# Designing an antibody against a Pseudonocardia DUF3558 protein

Our target is a DUF3558 domain-containing protein from Pseudonocardia. Its site is a surface of strands bordered by loops and helices, where hydrophobic side chains lie among polar and charged ones.

Here is the target sequence: MLVPAARRTVLGVVSAAAIVGLTSCMSQSPDSAGDPALPARPAAVDVGGRHPCELLDTAQRSDLDLRDGKVDDATIGDLPAPTCGYLGSDETVDVNLQFIPVPVSRLLSDPRAVPIDVAGYRAAETVYPSGSYPSCEVGVDIDDSTSLRAQAMATSSNLQRSGMTDSDLCARARAVVSAALSSLLHH

And here is our starting antibody Fv: VH: QVQLVQSGAEVKKPGASVKVSCKASGYTSTNYIISWVRQAPGQGIEWMGWINPLRGLTNYAQKVQGRVTMTTDRSTSTAYMDLRSLRSDDTAVYYCARDELKHKFVPYDPTRLQVWGQGTTVTVSS VL: DVVMTQSPLSLPVTLGQPASISCRSSQSLLYLFVDTFLNWFQQRPGQSPRRLIYKASKRDSGVPDRFSGSGSGTDFTLKISRVEAEDVGFYYCMQQLFAPHTFGGGTKVEIK

Predicted structure:
Amino acid sequence: MLVPAARRTVLGVVSAAAIVGLTSCMSQSPDSAGDPALPARPAAVDVGGRHPCELLDTAQRSDLDLRDGKVDDATIGDLPAPTCGYLGSDETVDVNLQFIPVPVSRLLSDPRAVPIDVAGYRAAETVYPSGSYPSCEVGVDIDDSTSLRAQAMATSSNLQRSGMTDSDLCARARAVVSAALSSLLHH
Amino acid sequence: QVQLVQSGAEVKKPGASVKVSCKASGYTSTNYIISWVRQAPGQGIEWMGWINPLRGLTNYAQKVQGRVTMTTDRSTSTAYMDLRSLRSDDTAVYYCARDELKHKFVPYDPTRLQVWGQGTTVTVSS
Amino acid sequence: DVVMTQSPLSLPVTLGQPASISCRSSQSLLYLFVDTFLNWFQQRPGQSPRRLIYKASKRDSGVPDRFSGSGSGTDFTLKISRVEAEDVGFYYCMQQLFAPHTFGGGTKVEIK
């Protein structure tokens, strides 16, 4: 009998037939082969009905070089994605902070995604150099159906002229999502 | 009503410049990108670039890079596309269209390119 | 740039009969395995383009239900279940996932 679920790690029954995953990326459970397992969350995350615009206080926004947030909710797959839009104070990068209805395990199935950790939580980092605006997205594993995500978007499609790199965008997204996660953990 | 009204037809000689205007009404123009496309006679639609009126930022297609300048005038809610060093293959109908300006990852916004100007015919002949 | 390839280039149809237009993208237009960023536009003779379909299959407001879009990933189809006289014109697919946004070469629909 297989343990079907996002947390299953198959060990034993027919486990060798469908094992797909990197040794360093797997947190072991003695279960199911073929489904990559996420590392355990260090602590439970309680969103508590909060909107993403409630997650960064004035000091955090100042430290992150962001202006006041504006509610700018989106949809993904026809499901709500509560969103807070921030303009960067330096006018080179804008950031969206979101709860998206997509688990990190699905984000990591994108071949462009890179697994990373944010404050001990598994996250997916994806660069879109050829999107509508060059951007980097970092989605953090906060529960089995939802990710906490920051999208850092260049304000110009020509990064070379702005002096901005993909690495700069990703660093900005990681910083914002890390601050938001801290707020969720210490409310 | 949301409308984009473009300037009238132009006839130009090779080497000249043309400036097409696109006046917005019925919405707050600083909330939306204006995209510019063109359509040569008997041809498909070719993207030329866009302008973000909030920040004045632009993105130009490689084929016209260096010859095009896109600007806005907030006081009149008008976008402009200036194409220089005209060649006969610049003969086309030029369109402006309203595109999305949001603080989120744009590809999944259903409102893009829903509103179009009436088109401006530019003829370049010697 | 993402290349959008349409077929056929010319589609003569009999009034009241179905029509089908294909579009192929050089890259997948699927985002997060949930949304597909492919649009269809209609351009009637002498008019500006009009969006018909967004997200591959969703009809825009005011678009008759005889128009339908389908497809996923890289292969897409626009269908007109019963062609009417006002459907004459050009039809374009357009991808909206990658910058620059790119159009297909167009399909001319005409009554034979």

All structures and outcomes here are computed rather than measured, so the predicted effects on binding may not hold. Numbering runs sequentially along each chain, without an antibody numbering scheme. Antibody residues are labelled heavy or light, and the rest are the target's.

At the start, light CDR1 makes much of the contact. Light Tyr31 lies against Tyr128 and hydrogen-bonds to Glu137 and Arg149, while its neighbours cover Ile76, Val102 and Arg106. Heavy CDR3 reaches the strands, and heavy Arg55 forms a salt bridge with Asp94. Each round mutates the best design so far, the incumbent, and is judged against it.

## Round 1: light Leu32Ser

Light Leu32Ser, in CDR1, scores below the incumbent. The leucine rests on Ile76 and Val102; serine exchanges that packing for a hydrogen bond to Arg149, and the antibody shifts. Despite new contacts elsewhere, the exchange seems not to pay in this background.

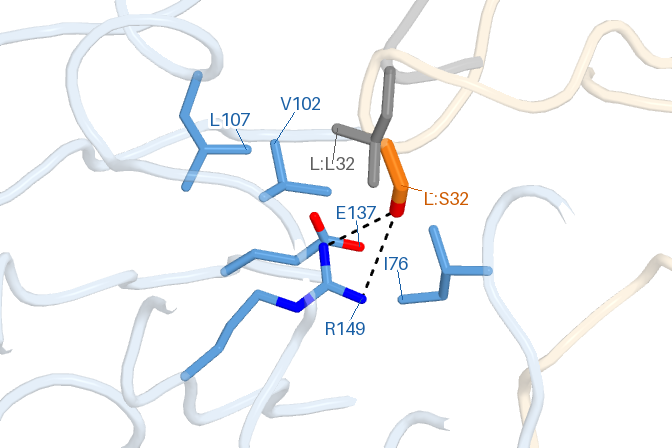
Light Leu32Ser is shown near Ile76, Val102 and Arg149, with the old side chain gray, the new one orange and target residues blue. Throughout, dashed lines are the polar contacts of just the one model drawn; the text goes by what most predictions agree on, which may be fewer bonds.

## Round 2: light Tyr31His + Leu32Ala

Light Tyr31His + Leu32Ala scores far below the starting design. No reliable pose emerges, so we know only the old contacts. Shorter side chains may sacrifice the tyrosine's bonds to Glu137 and Arg149 and the leucine's hydrophobic packing, but we cannot divide the blame.

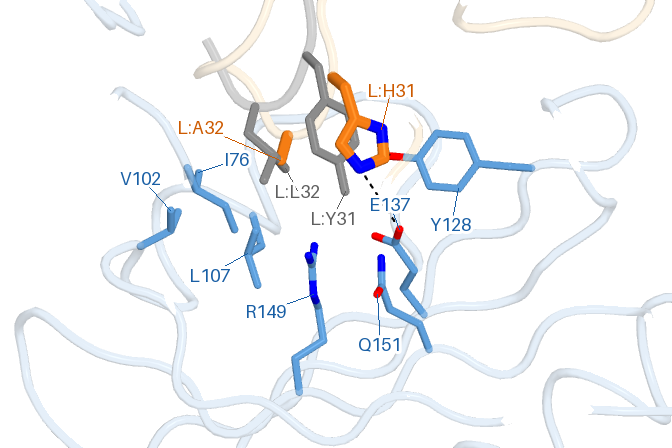
Light Tyr31His + Leu32Ala appears with Ile76, Tyr128, Glu137 and Arg149.

## Round 3: light Asp35Leu

With light Asp35Leu, the design scores below the incumbent. This CDR1 aspartate hydrogen-bonds to the backbone of Gly77, which leucine only grazes. The pose moves, and heavy Phe105 leaves Gln151. That stretch of backbone probably prefers a polar partner.

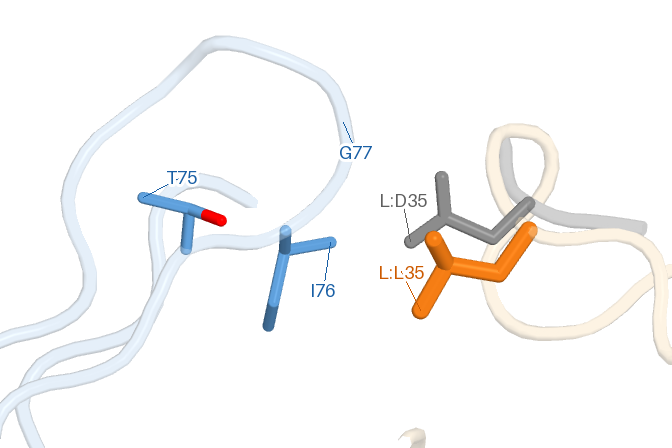
Light Asp35Leu sits beside Thr75, Ile76 and Gly77.

## Round 4: light Phe33Met

Light Phe33Met scores above the incumbent and is carried forward. The phenylalanine lies against Arg106 and Ser109 on a target helix; methionine keeps these and adds Asp110. As the antibody resettles, light Val34 leaves Ile76, but the backbone of light Leu30 bonds to Arg112, light Tyr31 packs against Glu137, and heavy Val106 meets Ala74. A flexible chain may fit this helix better than a rigid ring.

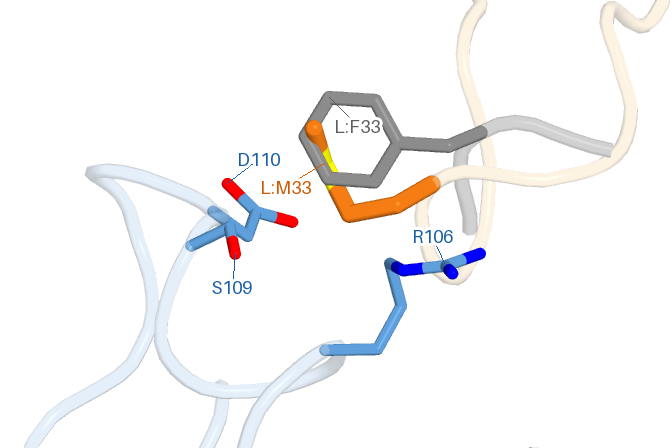
Light Phe33Met faces Arg106, Ser109 and Asp110.

## Round 5: light Phe98Tyr

Light Phe98Tyr, in CDR3, scores about level with the incumbent and is not kept. Phenylalanine only brushes Arg112, Tyr128 and Ser130, whereas tyrosine hydrogen-bonds to Arg112. The pose shifts and heavy Asn59 loses its packing against Ser132, perhaps cancelling the gain.

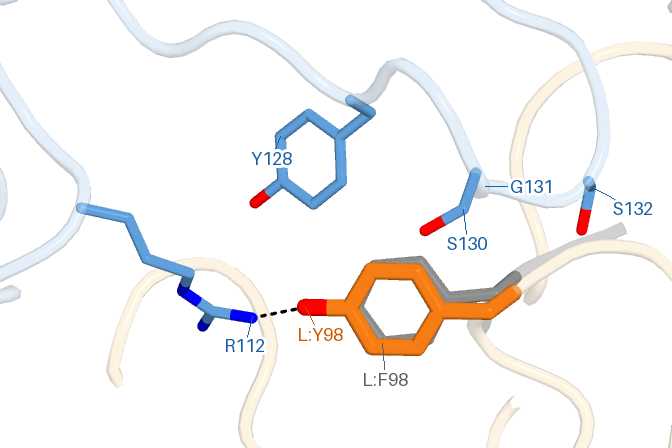
Light Phe98Tyr is drawn with Arg112, Tyr128 and Ser130.

## Round 6: light Met33Phe + Asp60Ser + Phe98Tyr

Together, light Met33Phe + Asp60Ser + Phe98Tyr score below the incumbent. The tyrosine again bonds to Arg112, and light position 60 has no lasting contact either way. Phenylalanine touches the same residues as methionine, yet light Leu30 loses its bond to Arg112 and light Tyr31 its packing against Glu137. The ring may unsettle its loop, though this round does not isolate it.

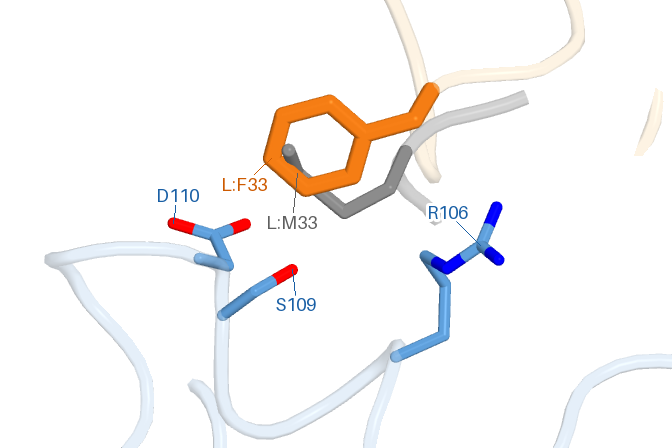
Light Met33Phe lies alongside Arg106, Ser109 and Asp110.

## Round 7: light Leu32Ser + Phe98Tyr

Light Leu32Ser + Phe98Tyr scores above the incumbent, and both mutations stay. Serine trades packing against Ile76 and Leu107 for a hydrogen bond to Arg149. Tyrosine bonds to Arg112 and now also rests against Tyr128.

Notice that neither helps when tried alone. The serine now has light Met33 beside it and light Tyr98 in another loop, and either might support a pose that suits it.

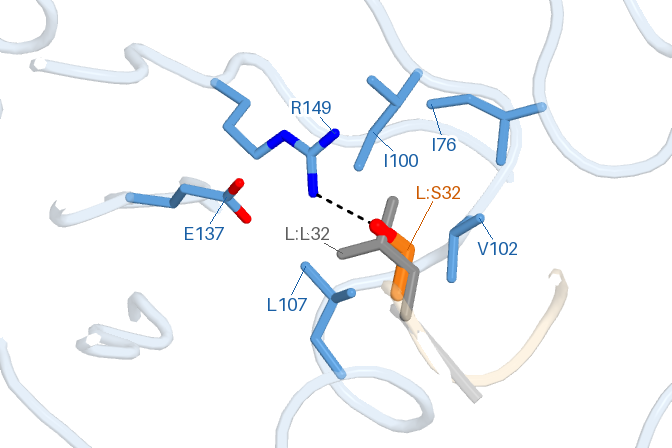
Light Leu32Ser is seen among Ile76, Leu107 and Arg149.

## Round 8: light Asp60Ser

On its own, light Asp60Ser scores much the same as the incumbent, which stays. Neither side chain at this CDR2 position holds a contact with the target, which probably explains the indifference.

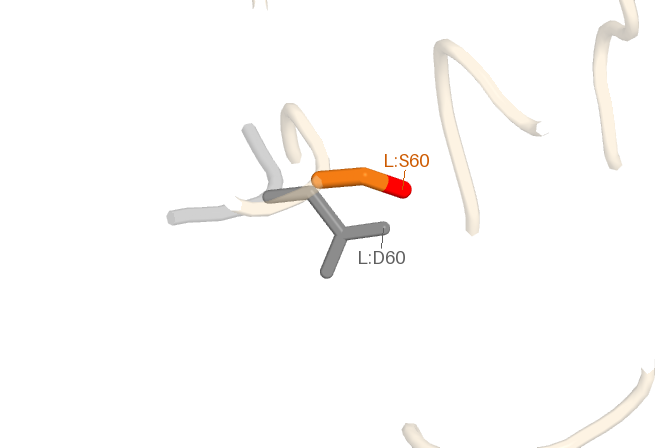
Light Asp60Ser has no target residue near enough to draw.

## Round 9: heavy Tyr108Phe + light Ser32Leu + light Met33Phe

Heavy Tyr108Phe + light Ser32Leu + light Met33Phe scores far below the incumbent. Either heavy-chain ring merely skims Thr75. Leucine recovers its hydrophobic packing but forfeits the bond to Arg149, while phenylalanine loses Asp110 and methionine's backbone hydrogen bond to Arg106. Light Leu30 and light Tyr31 shed contacts too, suggesting a poorer seat for light CDR1, though the missing heavy-chain hydroxyl could also matter.

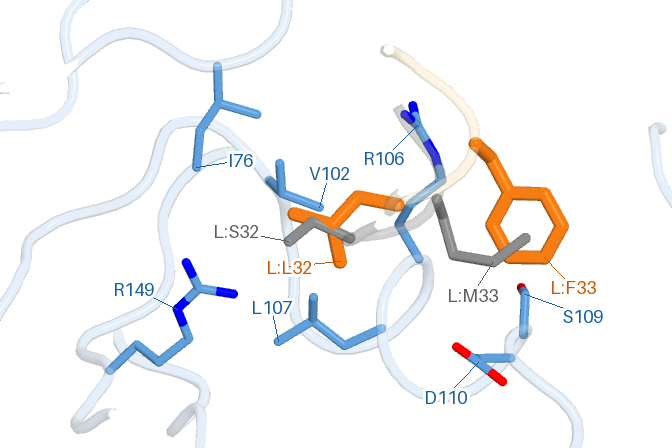
Light Ser32Leu + Met33Phe appears with Ile76, Arg106, Asp110 and Arg149.

## Round 10: heavy Leu54Asn + heavy Glu100Asp + light Lys58Arg

Heavy Leu54Asn + heavy Glu100Asp + light Lys58Arg scores far above the incumbent, and all three are carried forward. The heavy positions, in CDR2 and CDR3, make no persistent target contact before or after. In light CDR2, arginine keeps lysine's salt bridge to Asp78; elsewhere, light Ser32 gains packing against Ile76. Arginine's broad guanidinium group may hold the carboxylate better, but the contacts hardly explain so large a gain.

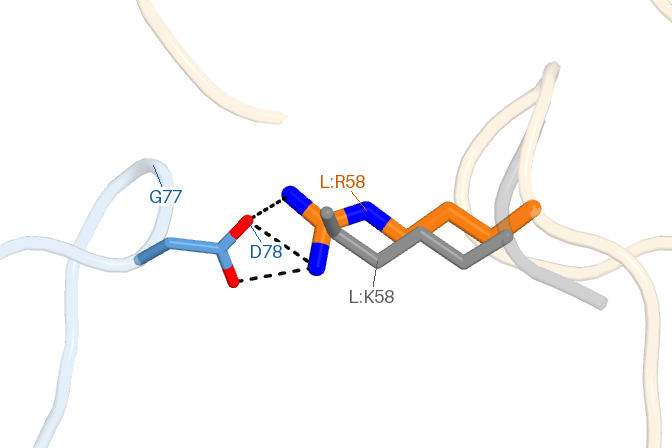
Light Lys58Arg is shown beside Gly77 and Asp78.

## Round 11: heavy Val106Leu + light Met33Phe

Combining heavy Val106Leu + light Met33Phe gives a design that scores far below the new incumbent. The CDR3 valine nestles against Tyr133 and Met153 and bonds through its backbone to Gln151. Leucine meets Ala74 instead, perhaps being too long for that niche. Phenylalanine again loses the backbone bond to Arg106, and light Asp35 releases Gly77. Either mutation could be responsible.

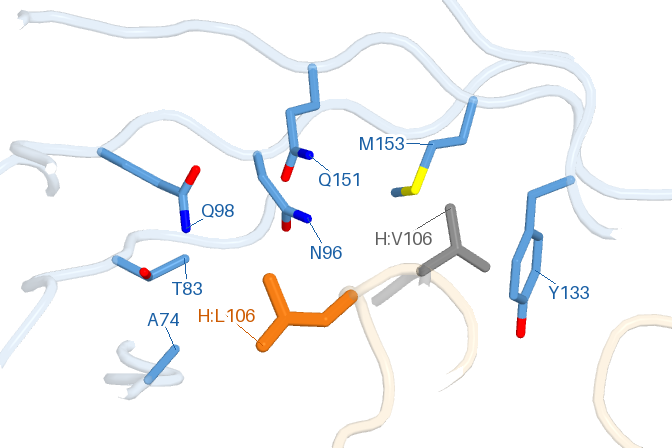
Heavy Val106Leu is drawn among Ala74, Tyr133, Gln151 and Met153.

## Round 12: light Met33Tyr + Arg58Lys + Tyr98Thr

Light Met33Tyr + Arg58Lys + Tyr98Thr scores far below the incumbent. The new tyrosine still engages Arg106 but loses Asp110. Lysine scarcely reaches Asp78, and threonine gives up both the bond to Arg112 and the packing against Tyr128. With every light CDR losing something, the cost may well be shared.

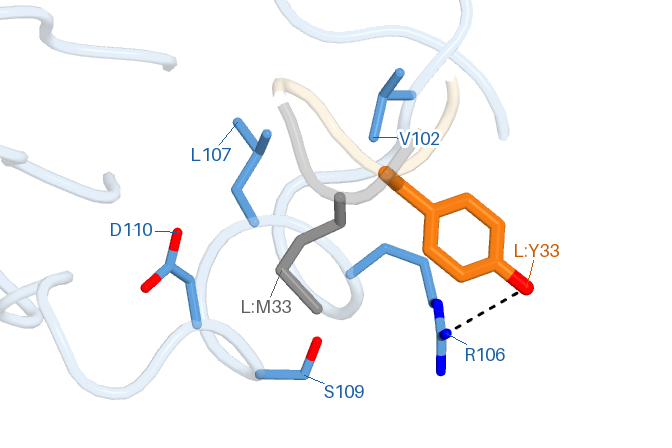
Light Met33Tyr sits near Arg106, Ser109 and Asp110.

## Round 13: light Met33Glu + Arg58Asn + Leu97Glu

With light Met33Glu + Arg58Asn + Leu97Glu, the design scores far below the incumbent. It cannot be placed with confidence, so we reason from the old contacts. Glutamate in place of methionine might repel Asp110, and neutral asparagine cannot form a salt bridge with Asp78. Light Leu97 makes only glancing contacts, leaving its part unclear.

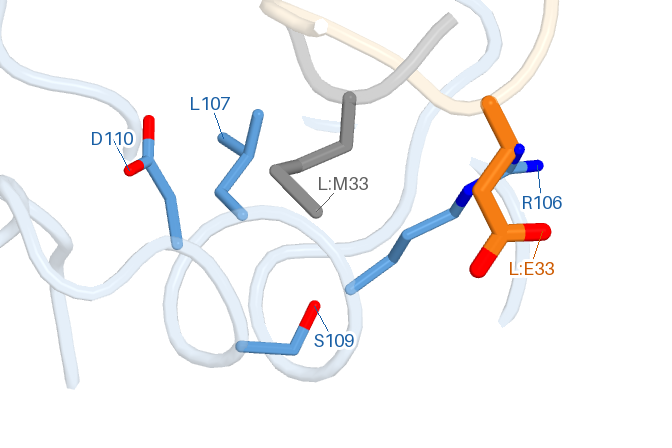
Light Met33Glu is laid onto the earlier design's pose, beside Arg106 and Asp110.

## Round 14: light Arg58Lys

Light Arg58Lys alone scores below the incumbent. The salt bridge to Asp78 survives, but light Ser32 slips off Ile76 and heavy Trp50 off Ser132. This isolates one mutation from round 10: arginine contributes, apparently through its shape as well as its charge. It need not account for that whole gain.

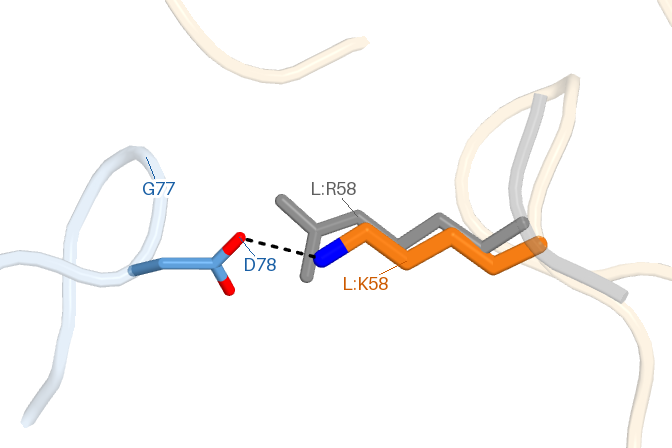
Light Arg58Lys appears next to Gly77 and Asp78.

## Round 15: heavy Lys102Arg + Pro107Arg

In CDR3, heavy Lys102Arg + Pro107Arg scores below the incumbent. The first mutation loses a faint touch on Thr75. The second replaces a proline that has no stable contact with an arginine that just brushes Glu137 and Gln151. The pose moves, but the contacts explain little; losing proline's rigidity may matter.

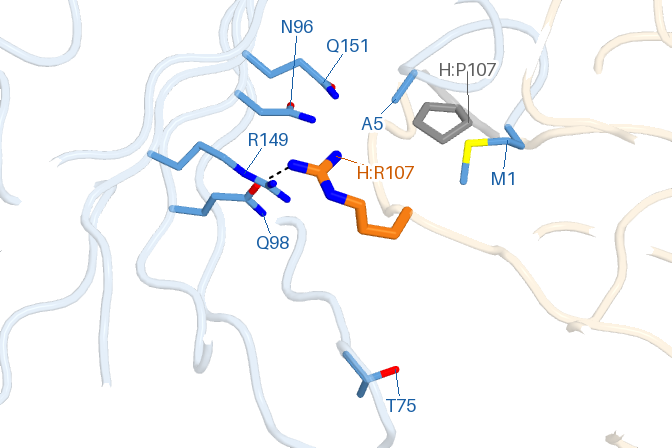
Heavy Pro107Arg is shown near Arg149 and Gln151, with the old binder laid onto the new pose.

## Round 16: heavy Phe105Arg + light Leu97Phe

The pair heavy Phe105Arg + light Leu97Phe scores far below the incumbent. The heavy-chain ring packs against Asp72, Gly85, Asn96 and Met153, whereas arginine offers only backbone hydrogen bonds to Asp72 and Asn96. Light Phe97 gains packing against Arg112 and Tyr128, but light Ser28 loses its bond to Arg112. Removing the ring from the strands is a plausible cause, as is crowding around Arg112.

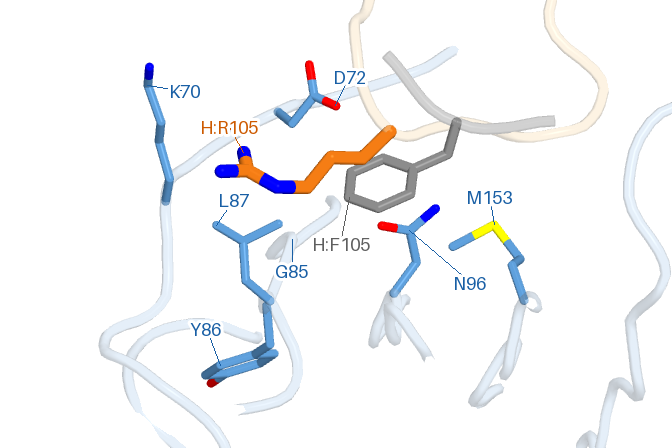
Heavy Phe105Arg lies among Asp72, Gly85, Asn96 and Met153.

## Round 17: light Val34Tyr + Leu97Ser + His101Tyr

Light Val34Tyr + Leu97Ser + His101Tyr scores far below the incumbent. Light Tyr34 keeps valine's contact with Ile76 and adds hydrogen bonds to target Gln98, Arg149 and Gln151. Light Tyr101 turns a faint contact with Ser132 into a hydrogen bond, while light position 97 stays marginal. However, light Ser28 and light Leu30 lose their bonds to Arg112, and light Tyr31 its bond to Glu137. The new bonds may come at the expense of more valuable ones.

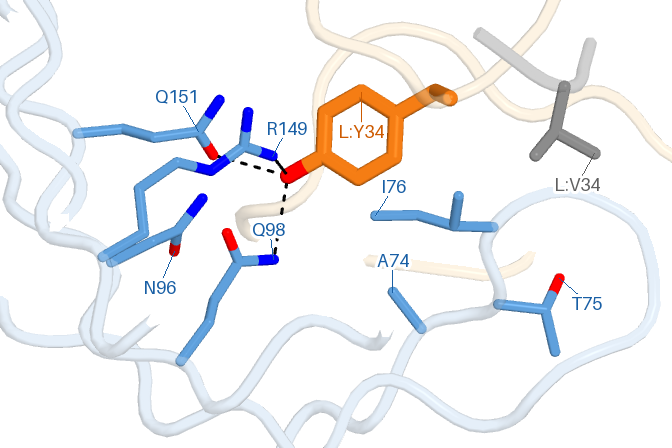
Light Val34Tyr is drawn with target Ile76, Gln98, Arg149 and Gln151, with the old binder laid onto the new pose.

## The final design

The best design is the one from round 10, carrying heavy Leu54Asn + Glu100Asp and light Leu32Ser + Phe33Met + Lys58Arg + Phe98Tyr. It scores far above the start, and its interface is predicted with confidence.

Here is its sequence: VH: QVQLVQSGAEVKKPGASVKVSCKASGYTSTNYIISWVRQAPGQGIEWMGWINPNRGLTNYAQKVQGRVTMTTDRSTSTAYMDLRSLRSDDTAVYYCARDDLKHKFVPYDPTRLQVWGQGTTVTVSS VL: DVVMTQSPLSLPVTLGQPASISCRSSQSLLYSMVDTFLNWFQQRPGQSPRRLIYKASRRDSGVPDRFSGSGSGTDFTLKISRVEAEDVGFYYCMQQLYAPHTFGGGTKVEIK

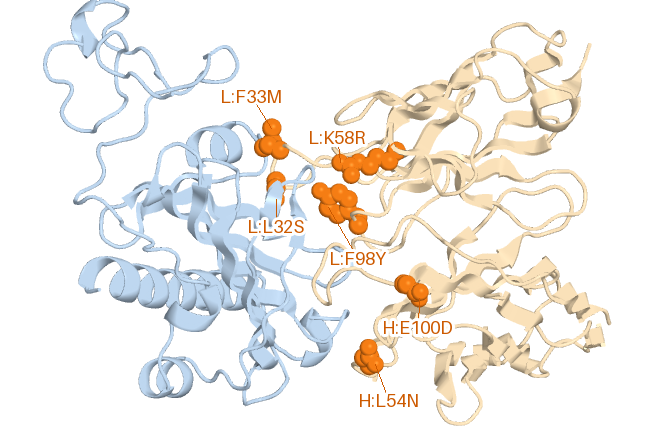
The whole final complex shows the target in pale blue, the antibody in pale orange and side chains that differ from the start as orange spheres.

## What this target wants

The predictions favor a closely fitted light CDR1. That means light Tyr31 against Tyr128 and Glu137, flexible light Met33 along Arg106 and Asp110, compact light Val34 on Ile76, and polar light Asp35 at the Gly77 backbone. Small, polar light Ser32 is favored at Arg149 in company with light Met33 and light Tyr98, the latter engaging Arg112 and Tyr128. Opposite Asp78, light Arg58 is preferred to lysine.

On the heavy chain, the predictions favor keeping aromatic heavy Phe105 and compact heavy Val106 around Met153, though that evidence comes from combined mutations. Heavy Trp50 against Tyr133 and heavy Arg55 at Asp94 also support the modelled interface, but go untested.

The predictions disfavor designs with a ring or an acid at light position 33, leucine at light position 35, or extra bulk that accompanies the loss of light CDR1's backbone bonds to Arg112. Above all, they favor additions that leave that loop's hydrogen bonds intact.